# Mutating a minibinder against an exposed strand of an Azospira protein

An exposed β-strand poses a double chemical problem: its backbone needs hydrogen-bond partners in the correct register, while its side chains need suitable neighbors above and below the sheet. At this site, those side chains ranged from charged and polar to strongly hydrophobic. The target was a large polyvalent protein associated domain-containing protein from an Azospira species, possibly a single domain of that protein, and the binder was a 64-residue miniprotein. All structures and binding outcomes were computational estimates, and none was measured.

Target sequence: MTAVSAESQFYEYANQLAGSASSVHHRWSEDRLTISFRKINDEGFDIEVSYDPISKELEIQTDRGCHDHFHAEKFESFPAALACVFGLVRDLLSRNMRIEETQANGKPRKWELQANINGKWVTESTTGLFIWNVFGSKSMAKYSNDALPPRERCHDA

Starting binder: MLEEAVREARQGRLGRRVEVDTPDYELELKMKLEPDGNTIVFEYHVRGPKAPEAVAELERLLRQ

Here is the predicted structure of the unmutated complex.
């Protein structure tokens, strides 16, 4: 049986997104297991998507603290996992998602990945660097990639 | 579960990842040094339907 490899499927889905997002600069790693999407300006954030064929994990990373990983075996199929991950990446390239960064004493400490659902911002994940006994002023900044038109959210959430 | 995860992270080696997976949230937690080499930091990642509540409780436990 000729099998379509998981790596080949990852490459195909990533390129479909990259092709539909022509306004966004992207770059492939040499092994074709990682694709990055460059922020369109300083108010945005970089997105990196990778597939690990040994652990069967898909990972989304940003330069603004947030990351997520997805175990492909929890999905109905590998294409379903890819559709979910690259659907999320597409949303991350739109104004419907943002990262809210909290700084303490000028150092970033918490990142909330937020989606706009019916006009309300909902935190979907939090990454934090907790330091015991941190005092001082807090500030918040919001980062979003308004590069693609928003779309209806995936039902898998 | 969060109490146990914090206990495990505190007792483990630097960089050891502690994971919790429940219907309400998924957690990764590890103990690290900041680049200055002198400050211990707990890095966490939480997602799921009750993620904000889990973060609040986690941070409460980490302050202890």
């Amino acid at each position: 049986m000729t099998a379509v490899s998981a790596e080949s499927q990852f490459y195909e889905y990533a390129n479909q997104l990259a092709g539909s997002a022509s306004s966004v600069h992207h770059r492939w790693s040499e092994d074709r297991l990682t694709i990055s999407f460059r922020k369109i300006n300083d108010e945005g954030f970089d997105i990196e998507v990778s597939y690990d064929p040994i652990s069967k994990e898909l990972e989304i990373q940003t330069d603004r603290g947030c990351h997520d990983h997805f175990h492909a075996e929890k999905f109905e199929s590998f294409p379903a996992a890819l559709a979910c991950v690259f659907g999320l990446v597409r949303d991350l390239l739109s104004r419907n998602m943002r990262i809210e960064e909290t700084q303490a004493n000028g150092k970033p400490r918490k990142w909330e990945l937020q989606a706009n659902i019916n006009g309300k911002w909902v935190t979907e994940s939090t990454t934090g660097l907790f330091i015991w006994n941190v005092f001082g002023s807090k500030s918040m900044a919001k980062y979003s990639n308004d590069a693609l038109p928003p779309r209806e959210r995936c039902h898998d959430a | 579960m969060l109490e146990e995860a914090v206990r495990e992270a505190r007792q483990g080696r630097l960089g050891r990842r502690v994971e919790v997976d429940t219907p309400d949230y998924e957690l990764e937690l590890k103990m690290k040094l900041e680049p200055d080499g002198n400050t211990i930091v707990f890095e966490y990642h939480v997602r799921g339907p009750k993620a904000p509540e889990a973060v609040a409780e986690l941070e409460r436990l980490l302050r202890q």

In the starting model, the binder's third strand paired with the target through backbone hydrogen bonds from F42, Y44 and V46 to target F130, G128 and T126, respectively. Its second helix covered target T126 and F130. Each variant was built on, and compared with, the best design so far. Below, residues belong to the binder unless marked as the target's.

## E43D, Y44L and R47F

All three mutations lay in the pairing strand. E43 had rested on target L129, Y44 had covered target G128, and R47 had formed a salt bridge with target D68. The variant was predicted to weaken binding greatly. No reliable complex emerged, so the loss could not be traced, although a smaller side chain at 44 and the missing charge at 47 were plausible causes.

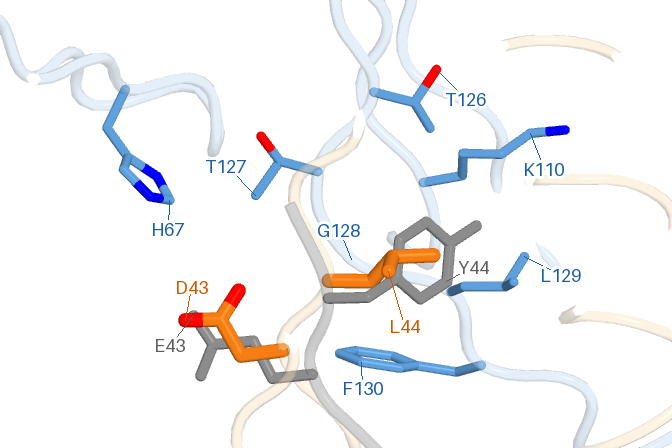
Y44L and E43D near target H67, G128 and L129, with old side chains in gray, new ones in orange and target residues in blue. Each close-up shows one of several predicted models, with close polar atoms joined by dashes; a bond that most other predictions lack is treated as absent in the text.

## Y44F, G48S and L62E

Y44 had lain over target G128, loop residue G48 had grazed target E124, and helical L62 had contacted target F130. Changing them was expected to hurt severely. The binder's placement again became uncertain. Putting a carboxylate against a phenyl ring may have been costly, as may removing the tyrosine hydroxyl.

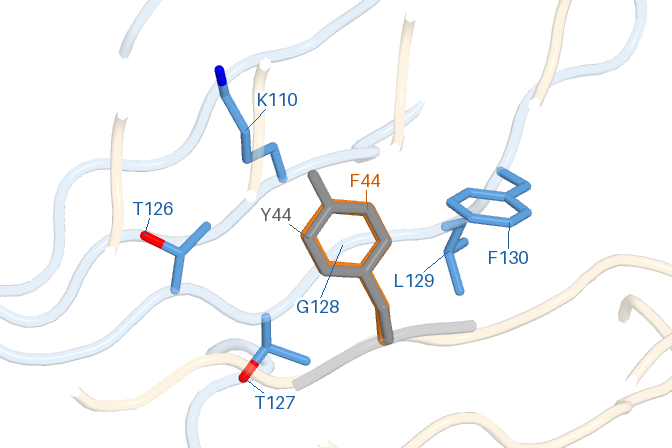
Y44F beside target T126, G128 and F130.

## F42I and E59S

F42 had bonded to the backbone of target F130, while E59, in the second helix, had touched that residue and formed a salt bridge with target K110. A large loss of binding was predicted. I42 kept the backbone bond, but S59 hardly reached target F130 and lost the salt bridge. V55 also left target T126, suggesting a less well seated helix.

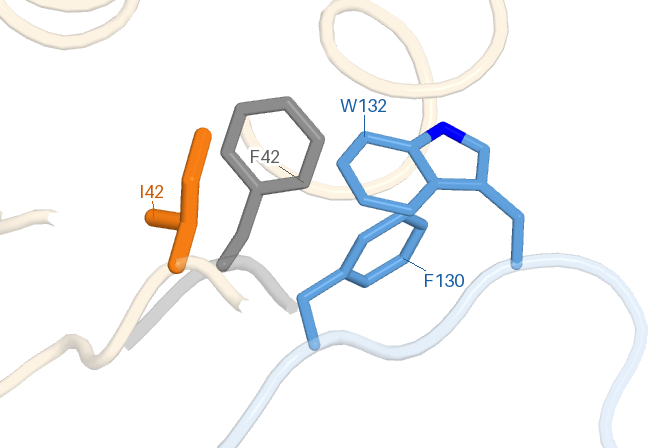
F42I with target F130 and W132.

## E28T and F42Y

E28, in the second strand, had hydrogen-bonded to target H69, and F42 had paired with target F130. These mutations were predicted to be harmless, with no clear gain. T28 made no lasting contact, whereas Y42 added packing against target F130. Either the E28 bond mattered little or the new packing offset its loss.

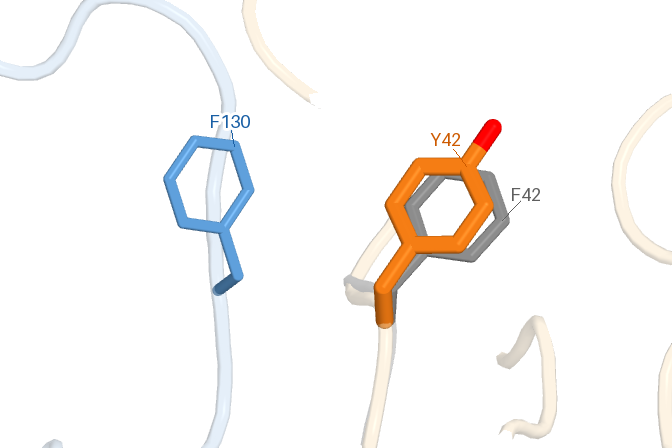
F42Y next to target F130.

## V41M and F42Y

V41, in the pairing strand, had lain against target L129 and I131, beside the backbone bond from F42 to target F130. Predicted binding was essentially unchanged. M41 touched the same residues as valine, and Y42 again leaned on target F130. Both replacements apparently suited this hydrophobic end of the site.

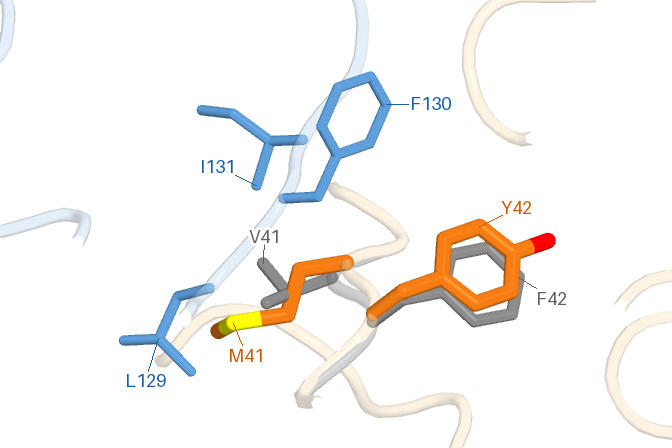
V41M and F42Y with target L129, F130 and I131.

## E34Q, E43S and E59I

Loop residue E34 had formed a salt bridge with target R109, E43 had contacted target L129, and E59 had bridged to target K110. Replacing these glutamates was predicted to be very harmful. The salt bridges vanished, and S43 only brushed target L129. I59 still touched target F130, suggesting that nonpolar contact could not make up for the lost charge pairing.

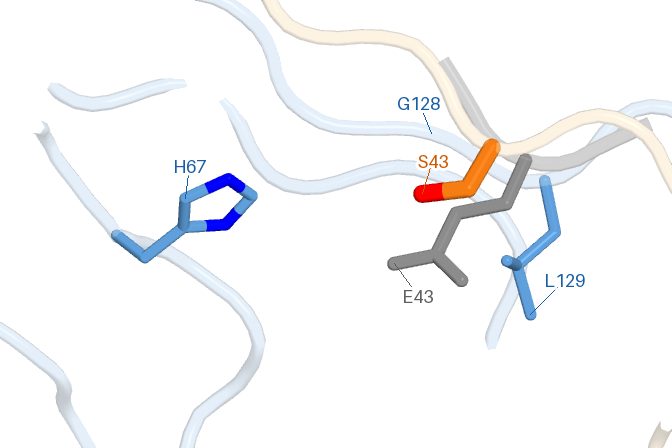
E43S near target H67, G128 and L129.

## E34K, E59Q and L62I

E34 and E59 had paired with target R109 and K110, respectively, and L62 had rested on target F130. The variant was expected to hurt binding badly. Q59 and I62 both touched target F130, and I62 reached target W132, but the original salt bridges were gone. Lysine at 34 was probably a poor match for this basic patch.

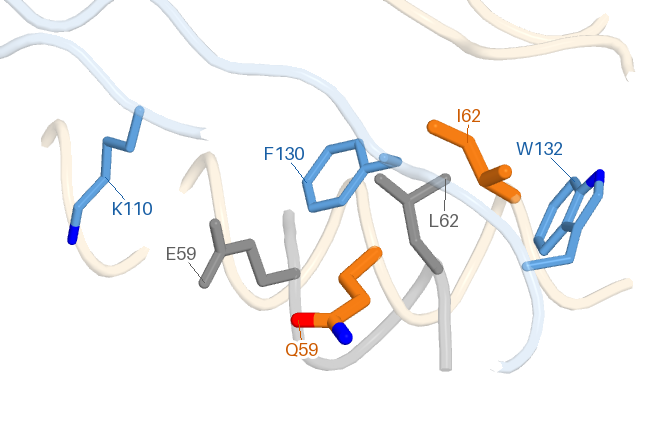
E59Q and L62I with target K110, F130 and W132.

## E34Q, F42L and E59S

These mutations replaced the acidic partners of target R109 and K110, along with F42, the backbone partner of target F130. They were predicted to weaken binding sharply. L42 preserved strand pairing, but the charge pairs disappeared, and V55 and R63 lost their target contacts. A new salt bridge from R17 to target E57 was evidently insufficient compensation.

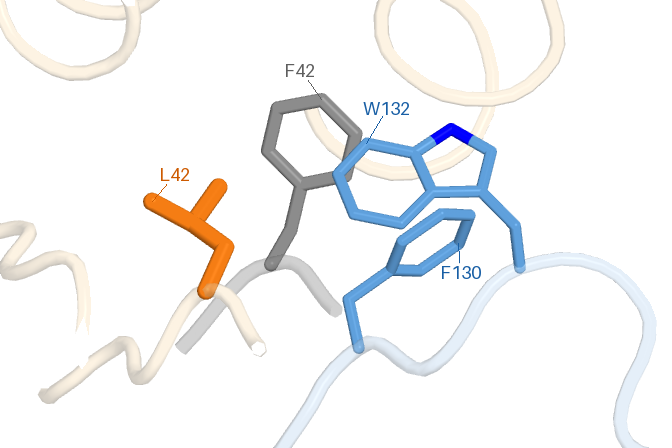
F42L beside target F130 and W132.

## E28Q and Y44H

E28 had bonded to target H69, and Y44 had sat over target G128. The pair was predicted to be strongly harmful. Q28 scarcely touched target H69, and V41 left target L129, although H44 kept the backbone pairing and added a hydrogen bond to target G128. Since E28 had earlier been replaced without net cost, Y44H was the likelier cause. Glycine leaves a hollow on a sheet that tyrosine may fill better than histidine.

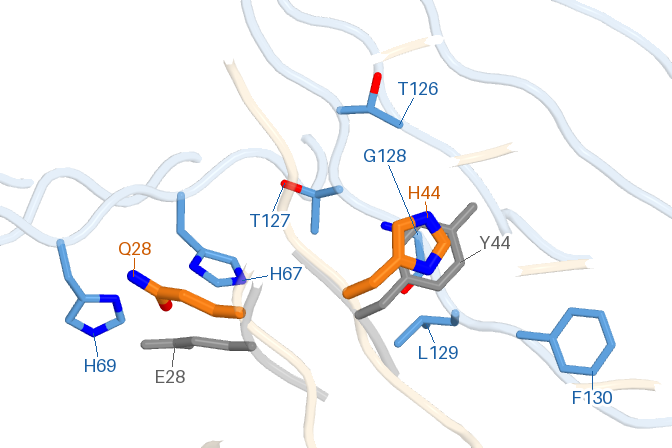
Y44H and E28Q with target H69, G128 and F130.

## E28S, E43L and E59V

The original glutamates had contacted target H69, L129 and K110, respectively. Their replacement was expected to hurt. S28 made no stable contact, while L43 lay on target L129 and V59 on target F130. As in each earlier variant lacking E59, losing the salt bridge to target K110 offered a likely explanation.

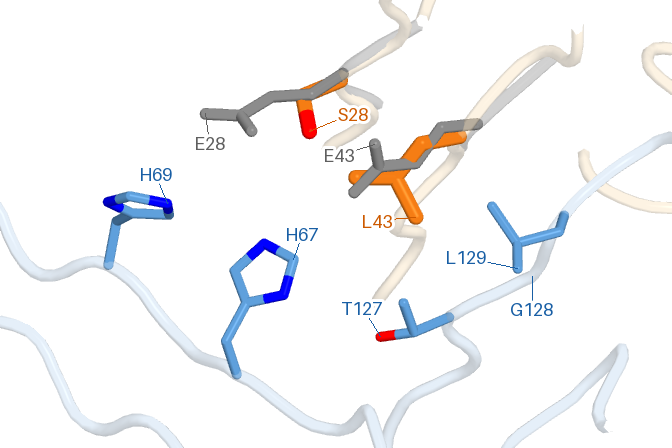
E43L and E28S near target H67, H69 and L129.

## E28Y, V41M and A51V

E28 had bonded to target H69, V41 had touched target L129 and I131, and A51, in the second helix, had made no persistent contact. This combination was predicted to strengthen binding and became the best design so far. Y28 only grazed target H67, and M41 kept valine's partners, but V51 reached target T123 and S125. G48 gained a backbone bond to target E124, and E34 a salt bridge to target K107. The larger side chain at 51 may have helped extend the strand pairing, although its effect was not isolated.

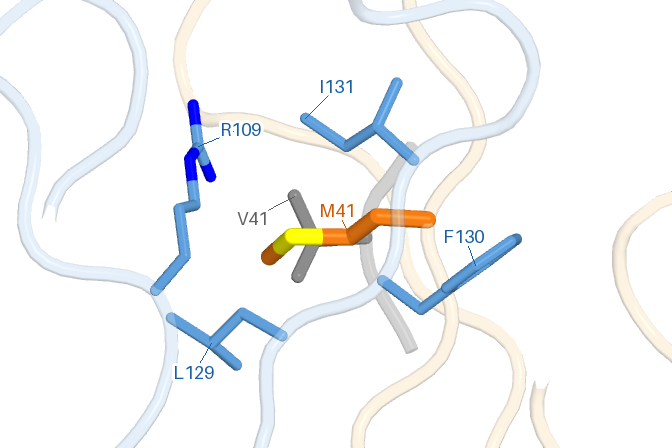
V41M with target R109, L129 and I131.

## F42Y, E43D and H45N

Along the pairing strand, F42 had bonded to target F130, E43 had touched target L129, and H45 had contacted target H67 and T127. The mutations were predicted to be helpful, and all three were carried forward. Y42 packed against target F130, D43 hydrogen-bonded to target H67, and N45 bonded to target D68, T127 and the backbone of target H67. Short polar side chains appeared to fit this polar patch, even though R47 lost its salt bridge to target D68. E43D had also appeared in the first variant, so that loss may have come from its companions.

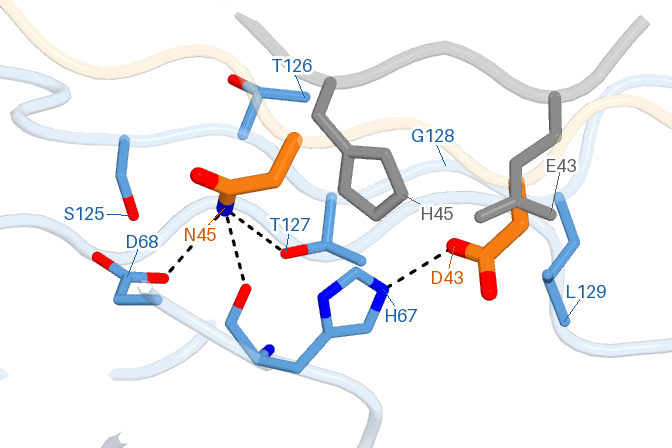
H45N and E43D with target H67, D68, T127 and L129.

## M41V, D43E and V51A

These mutations restored three starting residues. M41 and D43 had contacted target L129, D43 had also bonded to target H67, and V51 had touched target S125. The reversal was predicted to weaken binding. E43 kept the hydrogen bond and V41 lay on target I131, but A51 lost contact, and Y44 left target T126 and F130. Looser packing was a plausible cause.

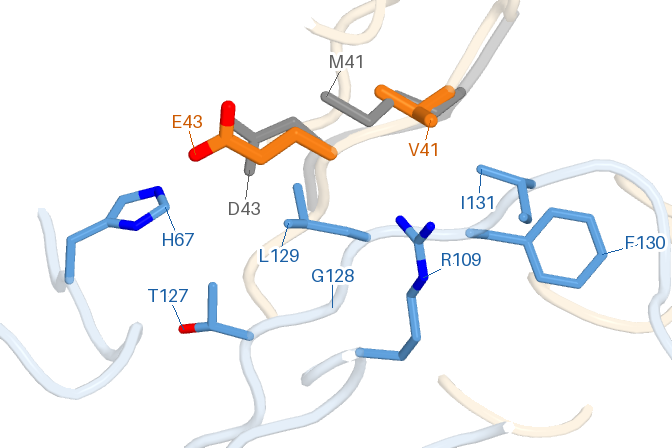
D43E and M41V near target H67, L129 and I131.

## Y42R and N45Y

Y42 had paired with and rested against target F130, while N45 had bonded to target H67, D68 and T127. Replacing them was expected to hurt considerably. R42 kept only the backbone bond. Y45 still bonded to target D68 but lost the other hydrogen bonds, and E34 parted from target R109. The bulky ring may have disrupted a polar network that asparagine fitted.

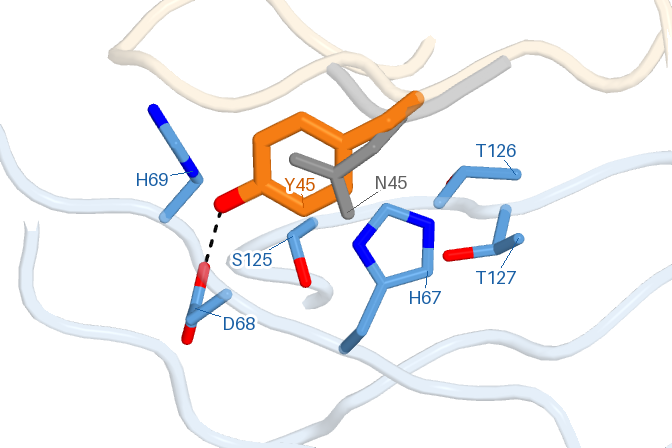
N45Y with target H67, D68, S125 and T127.

## D21W, Y28L and I40V

D21, in the first strand, had formed a salt bridge with target K74. Y28 had lain on target H67 and H69, and I40, in the pairing strand, had brushed target F130 and I131. The variant was predicted to be highly harmful and gave no dependable binding arrangement. Losing the charge pair at 21 may have contributed, but no contacts were available to check this.

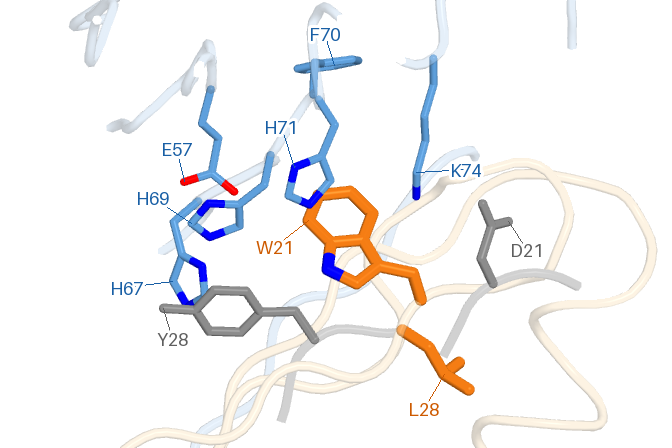
D21W and Y28L, laid onto the earlier design's pose, near target H67, H69 and K74.

## K30T and M31K

Neither second-strand residue had made sustained contact with the target. The mutations were expected to help, and this variant became the best design so far. T30 and K31 also stayed clear of the target, while Y28 shifted toward target H71 and N45 touched target H69. The contacts did not explain the gain. Threonine's preference for strands may have steadied the binder's sheet.

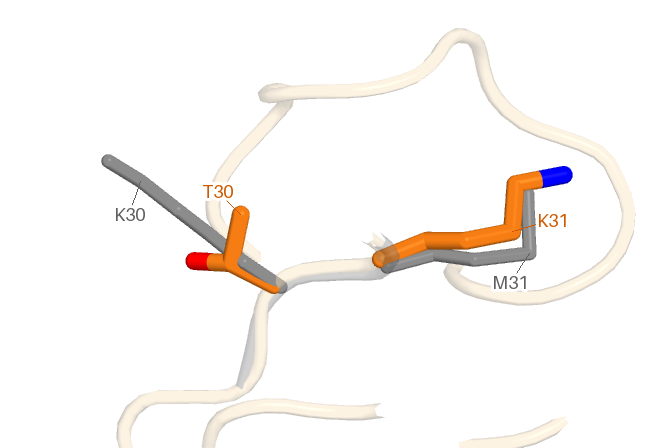
K30T and M31K, with no target residue close enough to be drawn.

## R17E, Y42I and V46A

Loop residue R17 had formed a salt bridge with target E57, while Y42 and V46 had paired with target F130 and T126. Weaker binding was predicted. The backbone bonds survived and I42 touched target W132, but E17 lost contact and E19 no longer bonded to target H71. The charge reversal near target E57 may have been responsible, as may alanine's lower strand propensity.

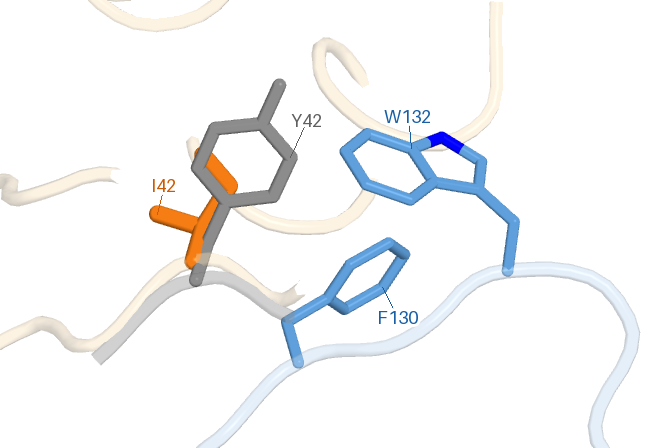
Y42I beside target F130 and W132.

## D43E, V46Y and R47E

D43 had bonded to target H67, V46 had paired with target T126, and R47 had bonded to the backbone of target H69 while touching target F70 and S125. These changes were predicted to be harmful. Y46 retained its pairing, but the hydrogen bonds at 43 and 47 were lost. E47 also sat close to the negative charge of target D68, which probably repelled it.

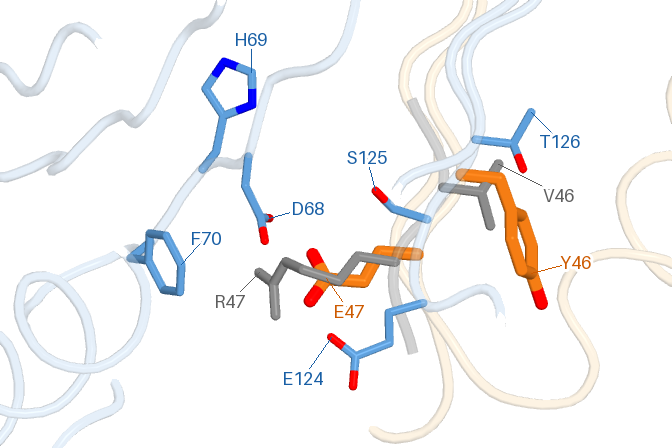
R47E and V46Y with target D68, H69, S125 and T126.

## D21S, M41G and R47Y

D21 had bridged to target K74, M41 had covered target L129, and R47 had bonded to the backbone of target H69. The variant was predicted to weaken binding substantially. S21 lost contact, G41 made only glancing contacts, and R17 separated from target E57. Y47 formed hydrogen bonds to target H67, but these apparently could not offset the lost charge pairs and hydrophobic cover.

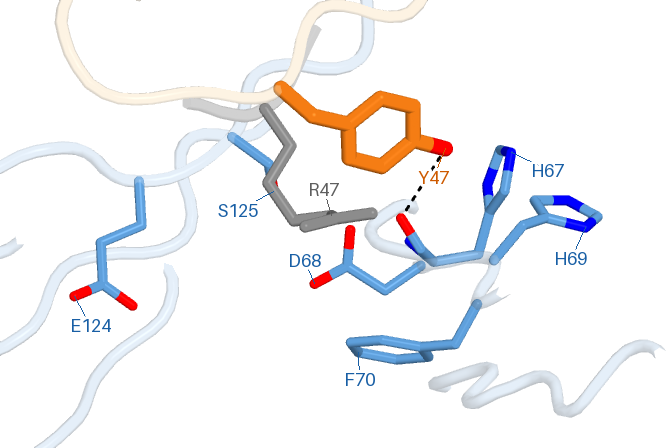
R47Y near target H67, D68, H69 and S125.

## The final design and what the target favors

The best design overall carried E28Y, K30T, M31K, V41M, F42Y, E43D, H45N and A51V. It had a confidently modelled interface and was predicted to bind far more strongly than the starting design.

Final binder: MLEEAVREARQGRLGRRVEVDTPDYELYLTKKLEPDGNTIMYDYNVRGPKVPEAVAELERLLRQ

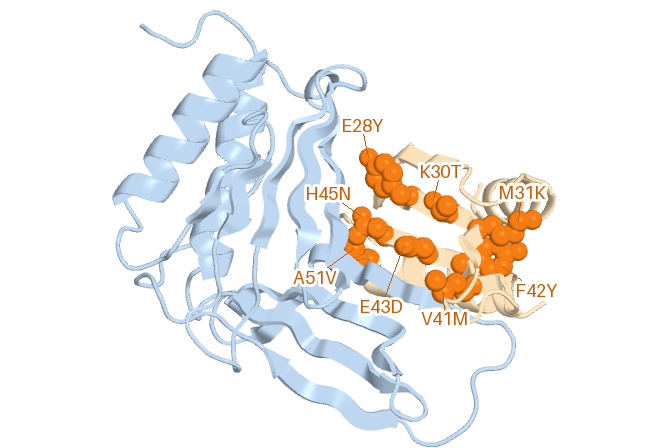
The final complex, with the target in pale blue, the binder in pale orange and side chains that differ from the start as orange spheres.

Because mutations were made in groups, the preferences at single positions remained inferences. The predictions favored an interface carried by strand pairing, from binder positions 42, 44, 46 and 48 to target F130, G128, T126 and E124. They favored tyrosine at 44 over the target's glycine, an aromatic residue at 42, and nonpolar side chains at 41, 51, 55 and 62 against target L129, S125, T126 and F130. Near target H67, D68 and T127, they favored short hydrogen-bonding residues, D43 and N45, flanked by R47. Position 28 was more tolerant, with tyrosine finally meeting target H69 and H71.

Around this core, the predictions favored complementary charges: E59 for target K110, E34 for target K107 and R109, D21 and E26 for target K74, and R17 for target E57. They argued against replacing Y44, R47 or the acids at 21, 34 and 59, since every variant that did so lost predicted binding. They also disfavored a bulky ring at 45, glycine at 41, and an acid at 17, 47 or 62.